# Fitting a minibinder to a lysine-rimmed patch of BioD

A leucine lies on the face of a helix, with lysines and an arginine close by. It offers a binder a nonpolar foothold, but any partner that reaches it must also accommodate those positive charges. This patch belongs to our target, the ATP-dependent dethiobiotin synthetase BioD from Alphaproteobacteria, an enzyme of biotin synthesis.

Target sequence: MKTLFITATGTDTGKTYVTAALSQALSAKGRSVRVLKPVISGFDESDFQDTDTAVLLNSAGLSATKEAVEATSPWRFKEPLSPDMAAGREGREIDCKSLVRFCLKAQAGNEDCLLIEGIGGAMVPLDATHTVLDWIAELKAPALVVCGSYLGTLSHTLTTIAALRGRDITIAGVVVSESEESPVPVSETADTLTRFLDGLKIATVSRNAGPEKVLAAVSEMTGL

The starting design is an 83-residue minibinder: SAAFERETEQVYAELMAAVEELEEPAEDAATDVILRALEGYDPDDEGTARAYHETLQETLDLLQSDEFRGMSTEEQVAALRRI

Modelled complex:
């Protein structure tokens, strides 16, 4: 089984779009794929068909049943806040060890590929002392970093990579996912990142890229 | 080797199934054993890959033993912490 953790420089960078595209393209090539979004906030239990979890399940050819949602996103919180805050609003806590164990159990499955989508950026607080960075580091899965092409993305991306490198996390590469507002061509953002990110592979994905193009962009750096 | 990696994956799958059956304090202790073994693991280093496999197998053998299954949860935690 090949495992990939999809993290990002922040919220709304295209993490779900990239993950769903990879799942769909791998499935179209006859690979069995399991997709996880273990932690999700802003989740309406009465209308979960309109959620990132449903998008991910549908990308794998699955319906967003209650059972499938539980197997994909066990930590679901109503408020669209940082997950530590959203959990607190419900009198709950996210146990980082339980989160890592859930992912370890999924790696014991029979699928060819396991795609694990994080929540927000790589340093989003999960509880009083842990962030998504701790989750990735403890799992020891290679990380694909999704960033945007919006104004400010360069600093956010370089900071994210520095944090990941500070924990000796294996970085598969960086995907520049074209933002709705992109002040420069995506290629200029990617070229700048390449100059500052020694030895990392940088790929670009346009807003309209189909699943096959998304997979082709990252297949070498991820081994997918 | 690919054959050795498949053996390790098989032991891993059996271990995770056994860990899931434990009461939460013992489940946490077993998870700590696995996470510590992962810290030293480099799949490209035969020594660390073998050590990882051996730790997984030792833990699985413990969880499947009649002695361990007869322990209280507190005794199970203590046994796992000695690995």

Every structure here is predicted, and every effect reflects a computed assessment of the interface rather than a measurement.

The leucine is target Leu104. From the binder's first helix, Tyr12 and Met16 rest against it, while Glu20 pairs with target Lys105. The binder's second helix sets Glu27, Asp28, Thr31 and Asp32 against target Lys97 and Arg101. Farther along, binder Leu35 touches target Val100 and Leu104, and binder Glu39 reaches Lys140 in a target loop.

## Trial 1: M16Q

The replacement M16Q underperforms the starting design in silico by a wide margin. Binder Met16 lies against target Leu104 and Lys105, whereas the glutamine variant cannot be placed on the target with confidence. Glutamine has a similar length but ends in a polar amide, which is probably a poor match for the leucine and the hydrocarbon stem of the lysine. Met16 stays.

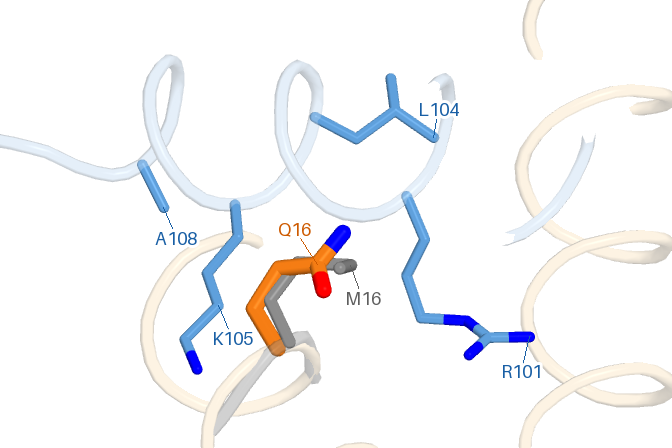
M16Q beside target Arg101, Leu104, Lys105 and Ala108, with the old side chain in gray, the new one in orange and target residues in blue. Dashes in these pictures mark polar contacts in a single prediction; the description keeps to bonds found in a majority of the models.

## Trial 2: T31E

On the second helix, T31E is computed to be strongly unfavorable. Binder Thr31 leans on target Lys97, and with glutamate there, no reliable arrangement of the complex emerges. An acid near a lysine sounds attractive, but this spot may lack room for a longer side chain, or the neighboring binder acids may make another negative charge costly. The threonine is kept.

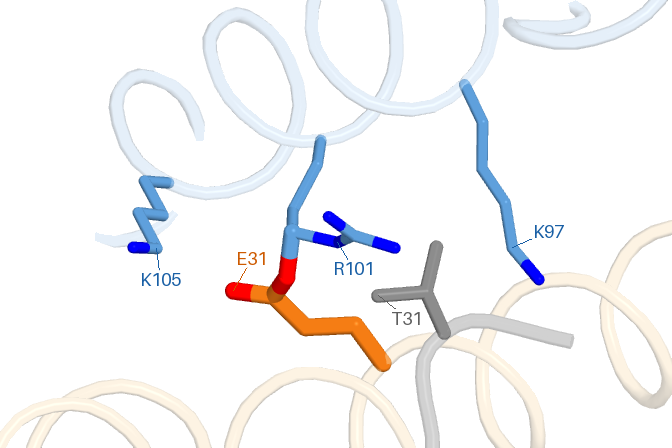
T31E with target Lys97, Arg101 and Lys105.

## Trial 3: D28I

D28I performs about as well as the starting design in silico. Binder Asp28 touches target Lys97 and forms a salt bridge with Arg101, but also sits near the like charge of target Asp95. Isoleucine simply rests against Arg101.

Elsewhere, binder Thr31 and Asp32 pick up contacts with target Arg101, and binder Glu27 with target Lys105. Meanwhile binder Met16 leaves target Leu104, and binder Glu20 leaves target Lys105. The gains and losses plausibly cancel, and the replacement is not carried forward.

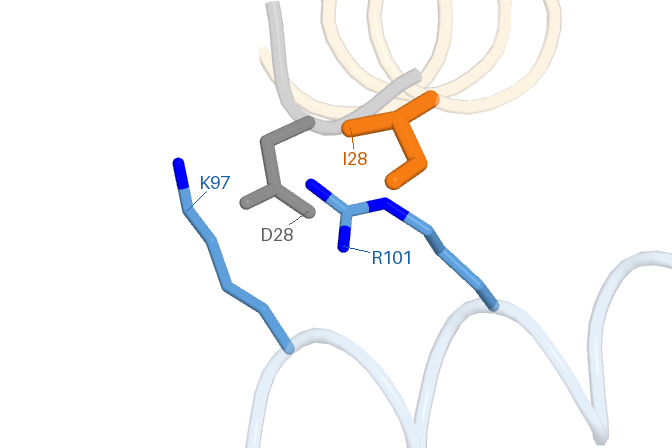
D28I with target Lys97 and Arg101.

## Trial 4: L63A

The computed result for L63A is essentially unchanged. Position 63 is on the binder's third helix, where neither leucine nor alanine makes a lasting contact with the target, which likely explains the indifference. The starting design remains the best design so far.

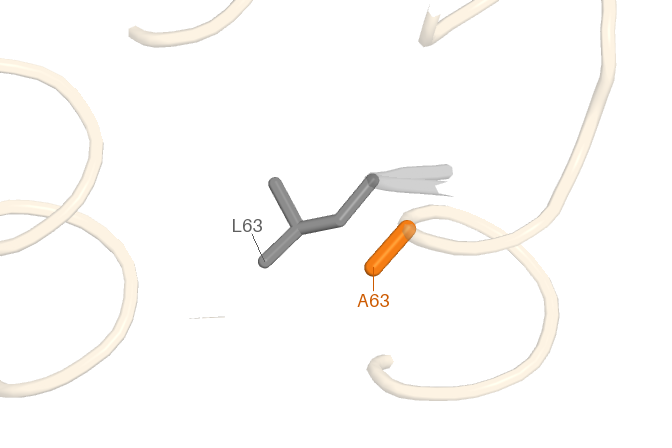
L63A, with no target residue near enough to be drawn.

## Trial 5: I34Y

With I34Y, the design underperforms badly in silico. Binder Ile34, on the second helix, has no consistent target contact, yet the tyrosine variant has no dependable predicted placement. Lost contacts at this position cannot explain that. One possibility is that the bulky ring disturbs how the binder's own helices fit together. Ile34 is retained.

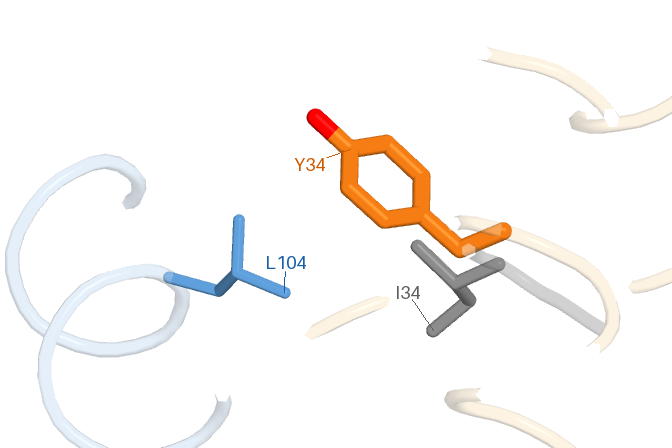
I34Y near target Leu104.

## Trial 6: D32W

D32W is computed to be highly unfavorable. Binder Asp32 makes a salt bridge from the second helix to target Lys97, and with tryptophan the position of the whole binder becomes uncertain. The replacement removes a complementary charge and adds a large ring, and either could be responsible. It is set aside.

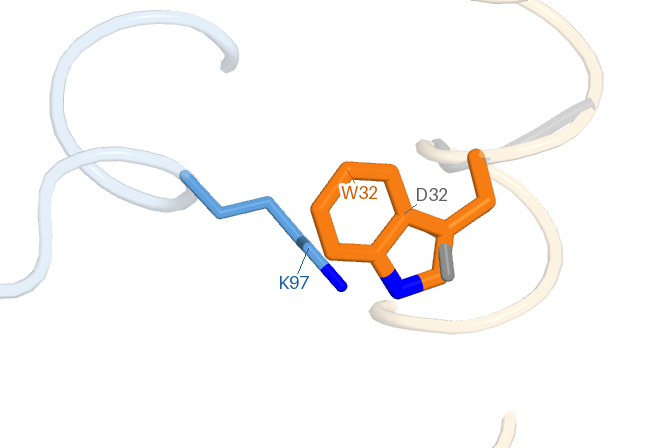
D32W, with the variant laid onto the earlier design's pose beside target Lys97.

## Trial 7: E20W

Back on the first helix, E20W greatly underperforms the best design so far in silico. Binder Glu20 lies along target Lys105 and pairs with its charge. Tryptophan could in principle cover a lysine's stem, but it cannot supply the salt bridge, and the prediction finds no convincing complex. Lost charge, added bulk or both may be the cause, and Glu20 stays.

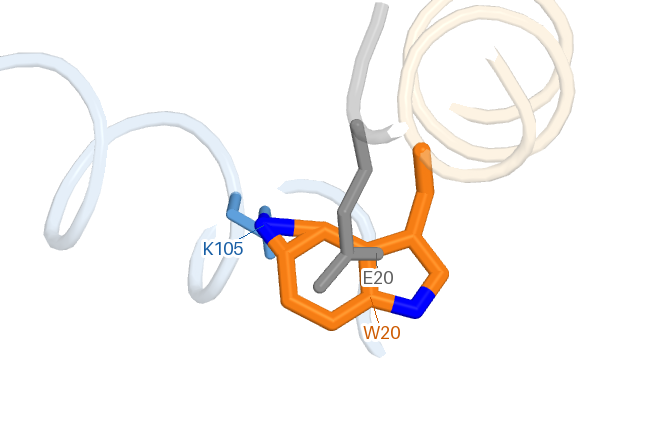
E20W with target Lys105.

## Trial 8: E20K

The charge reversal E20K is computed to be very unfavorable. It puts a positive side chain where binder Glu20 bridges to target Lys105, and the variant has no trustworthy docking arrangement. Repulsion is a reasonable suspect. Taken with the tryptophan result, this suggests that the position prefers an acid, and the starting design is kept.

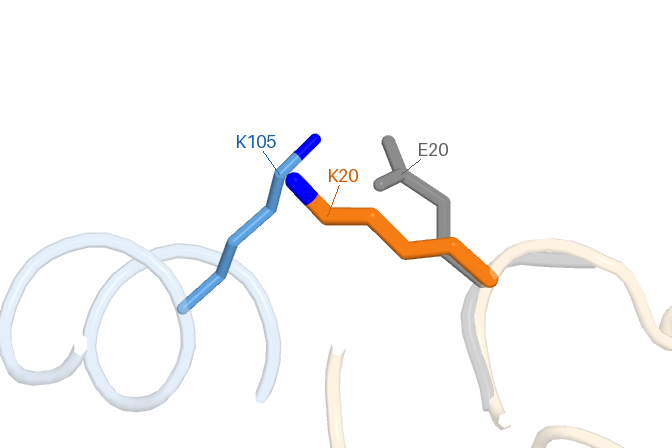
E20K, with the variant laid onto the earlier design's pose beside target Lys105.

## Trial 9: A13R

A13R outperforms the starting design in silico. Binder Ala13, on the first helix, only grazes target Ala108, while the longer arginine settles against it. Binder Thr31 also gains contact with target Arg101, and binder Glu24 no longer sits close to the like charge of target Asp95.

The arginine forms no salt bridge with the target, so the benefit may come from its reach or from the accompanying shifts. This variant becomes the best design so far.

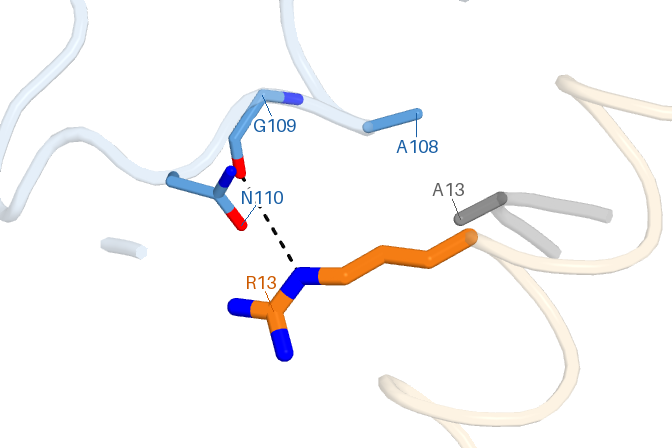
A13R with target Ala108, Gly109 and Asn110.

## Trial 10: E39R

Added to A13R, the replacement E39R is computed to be strongly favorable. Binder Glu39, late in the second helix, makes only glancing contact with target Lys140 in the best design so far. Arginine forms a salt bridge with target Glu138 and a backbone hydrogen bond to Lys140. Binder Tyr41, in the following loop, gains its own backbone hydrogen bond to Lys140, and binder Thr31 comes against target Lys97.

This edge of the site offers a negative charge, and pairing with it probably helps seat the neighboring backbone. Both arginines are carried forward.

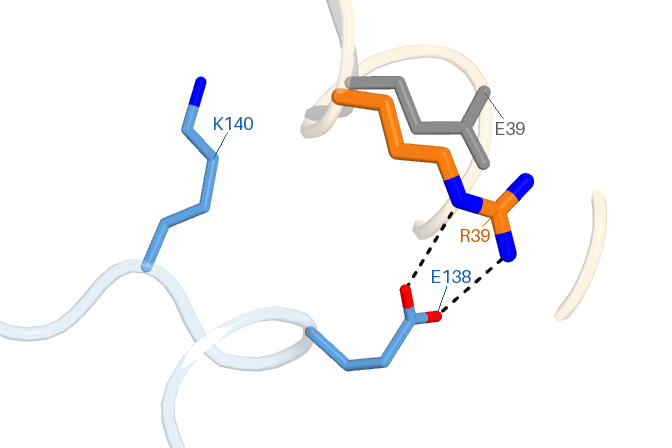
E39R with target Glu138 and Lys140.

## Trial 11: D28E

D28E underperforms the best design so far by a large margin in silico. In that design, binder Asp28 touches target Lys97 and forms salt bridges with both Lys97 and Arg101. Glutamate keeps only the bridge to Arg101, and binder Thr31 also loses its contact with Lys97.

The extra methylene may upset the fit around that lysine. Isoleucine is tolerated here in the starting design without touching Lys97, however, so the penalty may depend on the surrounding design. Asp28 stays.

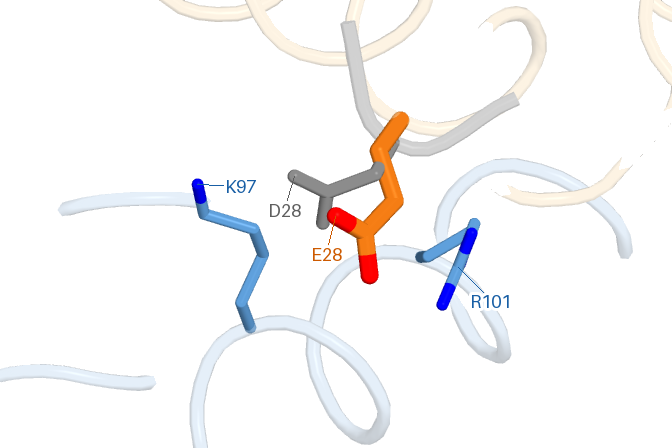
D28E with target Lys97 and Arg101.

## Trial 12: L38F

L38F is computed to be sharply unfavorable. Binder Leu38, on the second helix, rests against target Lys140 and makes a backbone hydrogen bond to it. Phenylalanine preserves both interactions and also touches target Leu139, so the contacts do not explain the drop. The rigid ring might strain the local packing. Leucine is kept.

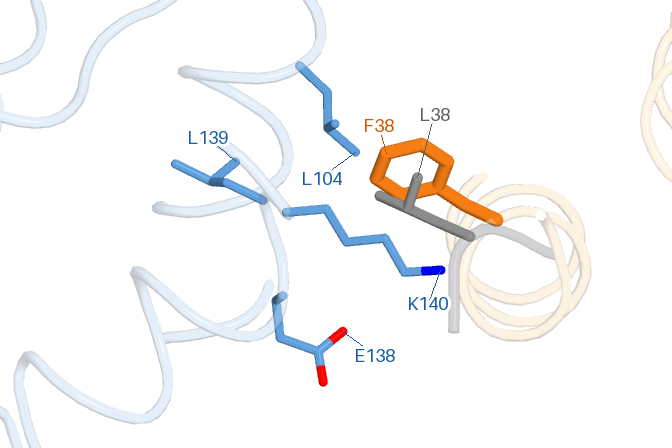
L38F with target Leu104, Glu138, Leu139 and Lys140.

## Trial 13: E20D

E20D makes no appreciable difference in silico. Like binder Glu20, the shorter aspartate forms a salt bridge with target Lys105. Alongside the tryptophan and lysine variants, this suggests that negative charge matters more here than exact length. The best design so far keeps its glutamate.

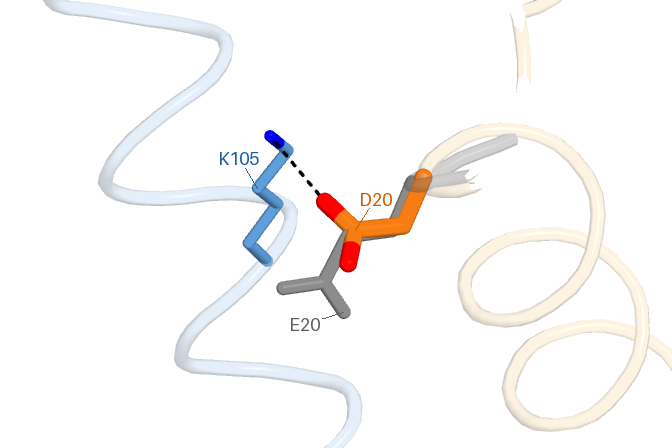
E20D with target Lys105.

## Trial 14: I34L

I34L is computed to be roughly neutral. Binder Ile34 now just brushes target Leu104, and leucine makes no persistent target contact. That faint touch seems dispensable. Given the tyrosine result, the position probably suits a medium-sized aliphatic side chain. The replacement is not adopted.

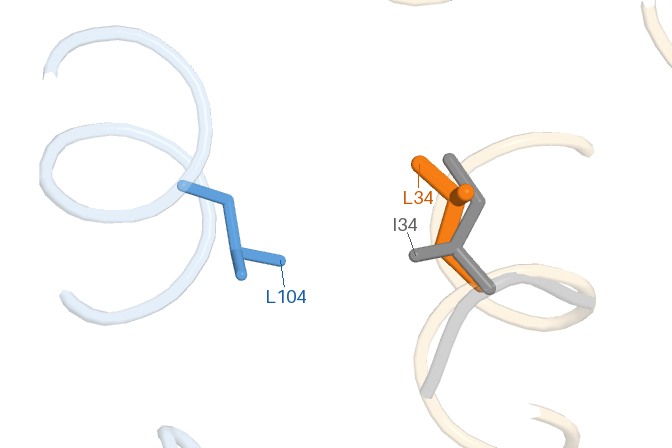
I34L near target Leu104.

## Trial 15: Y12F

Y12F outperforms the best design so far in silico. Binder Tyr12 lies against target Gln107 and Ala108 and forms a hydrogen bond to the backbone of target Leu104. Phenylalanine gives up that bond, keeps the other contacts and nestles against Leu104 itself.

A hydroxyl must shed water to enter an interface, and its hydrogen bond does not always repay that cost. Here nonpolar contact appears to be worth more, and Phe12 is kept.

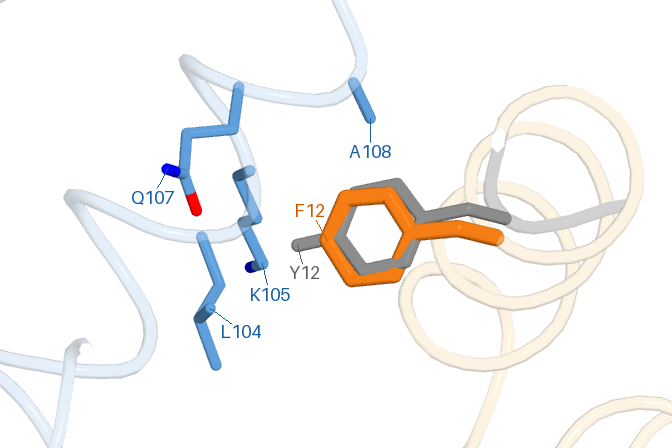
Y12F with target Leu104, Lys105, Gln107 and Ala108.

## What this target wants from a binder

The best design overall combines Y12F, A13R and E39R. It far outperforms the starting design in silico, and its interface is predicted with confidence.

Final sequence: SAAFERETEQVFRELMAAVEELEEPAEDAATDVILRALRGYDPDDEGTARAYHETLQETLDLLQSDEFRGMSTEEQVAALRRI

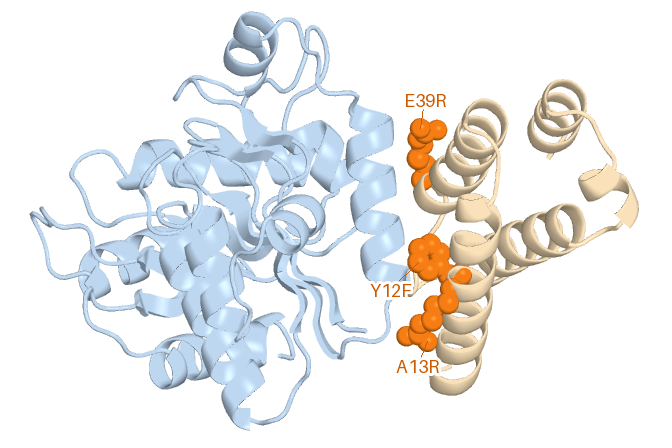
The whole final complex, with the target in pale blue, the binder in pale orange and the side chains that differ from the start as orange spheres.

On the binder's first helix, the predictions favor nonpolar cover for target Leu104 and Ala108. Binder Phe12 and Met16 touch both, and the long side chain of Arg13 adds contact with Ala108.

Along the second helix, they favor acids facing the target's positive charges. Binder Glu27 pairs with target Arg101 and Lys105, and binder Asp28 and Asp32 with target Lys97. The binder's compact Thr31 touches target Lys97 and forms a hydrogen bond to Arg101. At the far end the preferred charge flips: binder Arg39 pairs with target Glu138, while binder Leu38, Arg39 and Tyr41 make backbone hydrogen bonds to target Lys140.

The predictions disfavor glutamine at binder position 16, glutamate at 28 or 31, and the aromatic rings tried at 32, 34 and 38. At position 20 they favor either acid over tryptophan or lysine, although Glu20 is not among the final design's modelled contacts.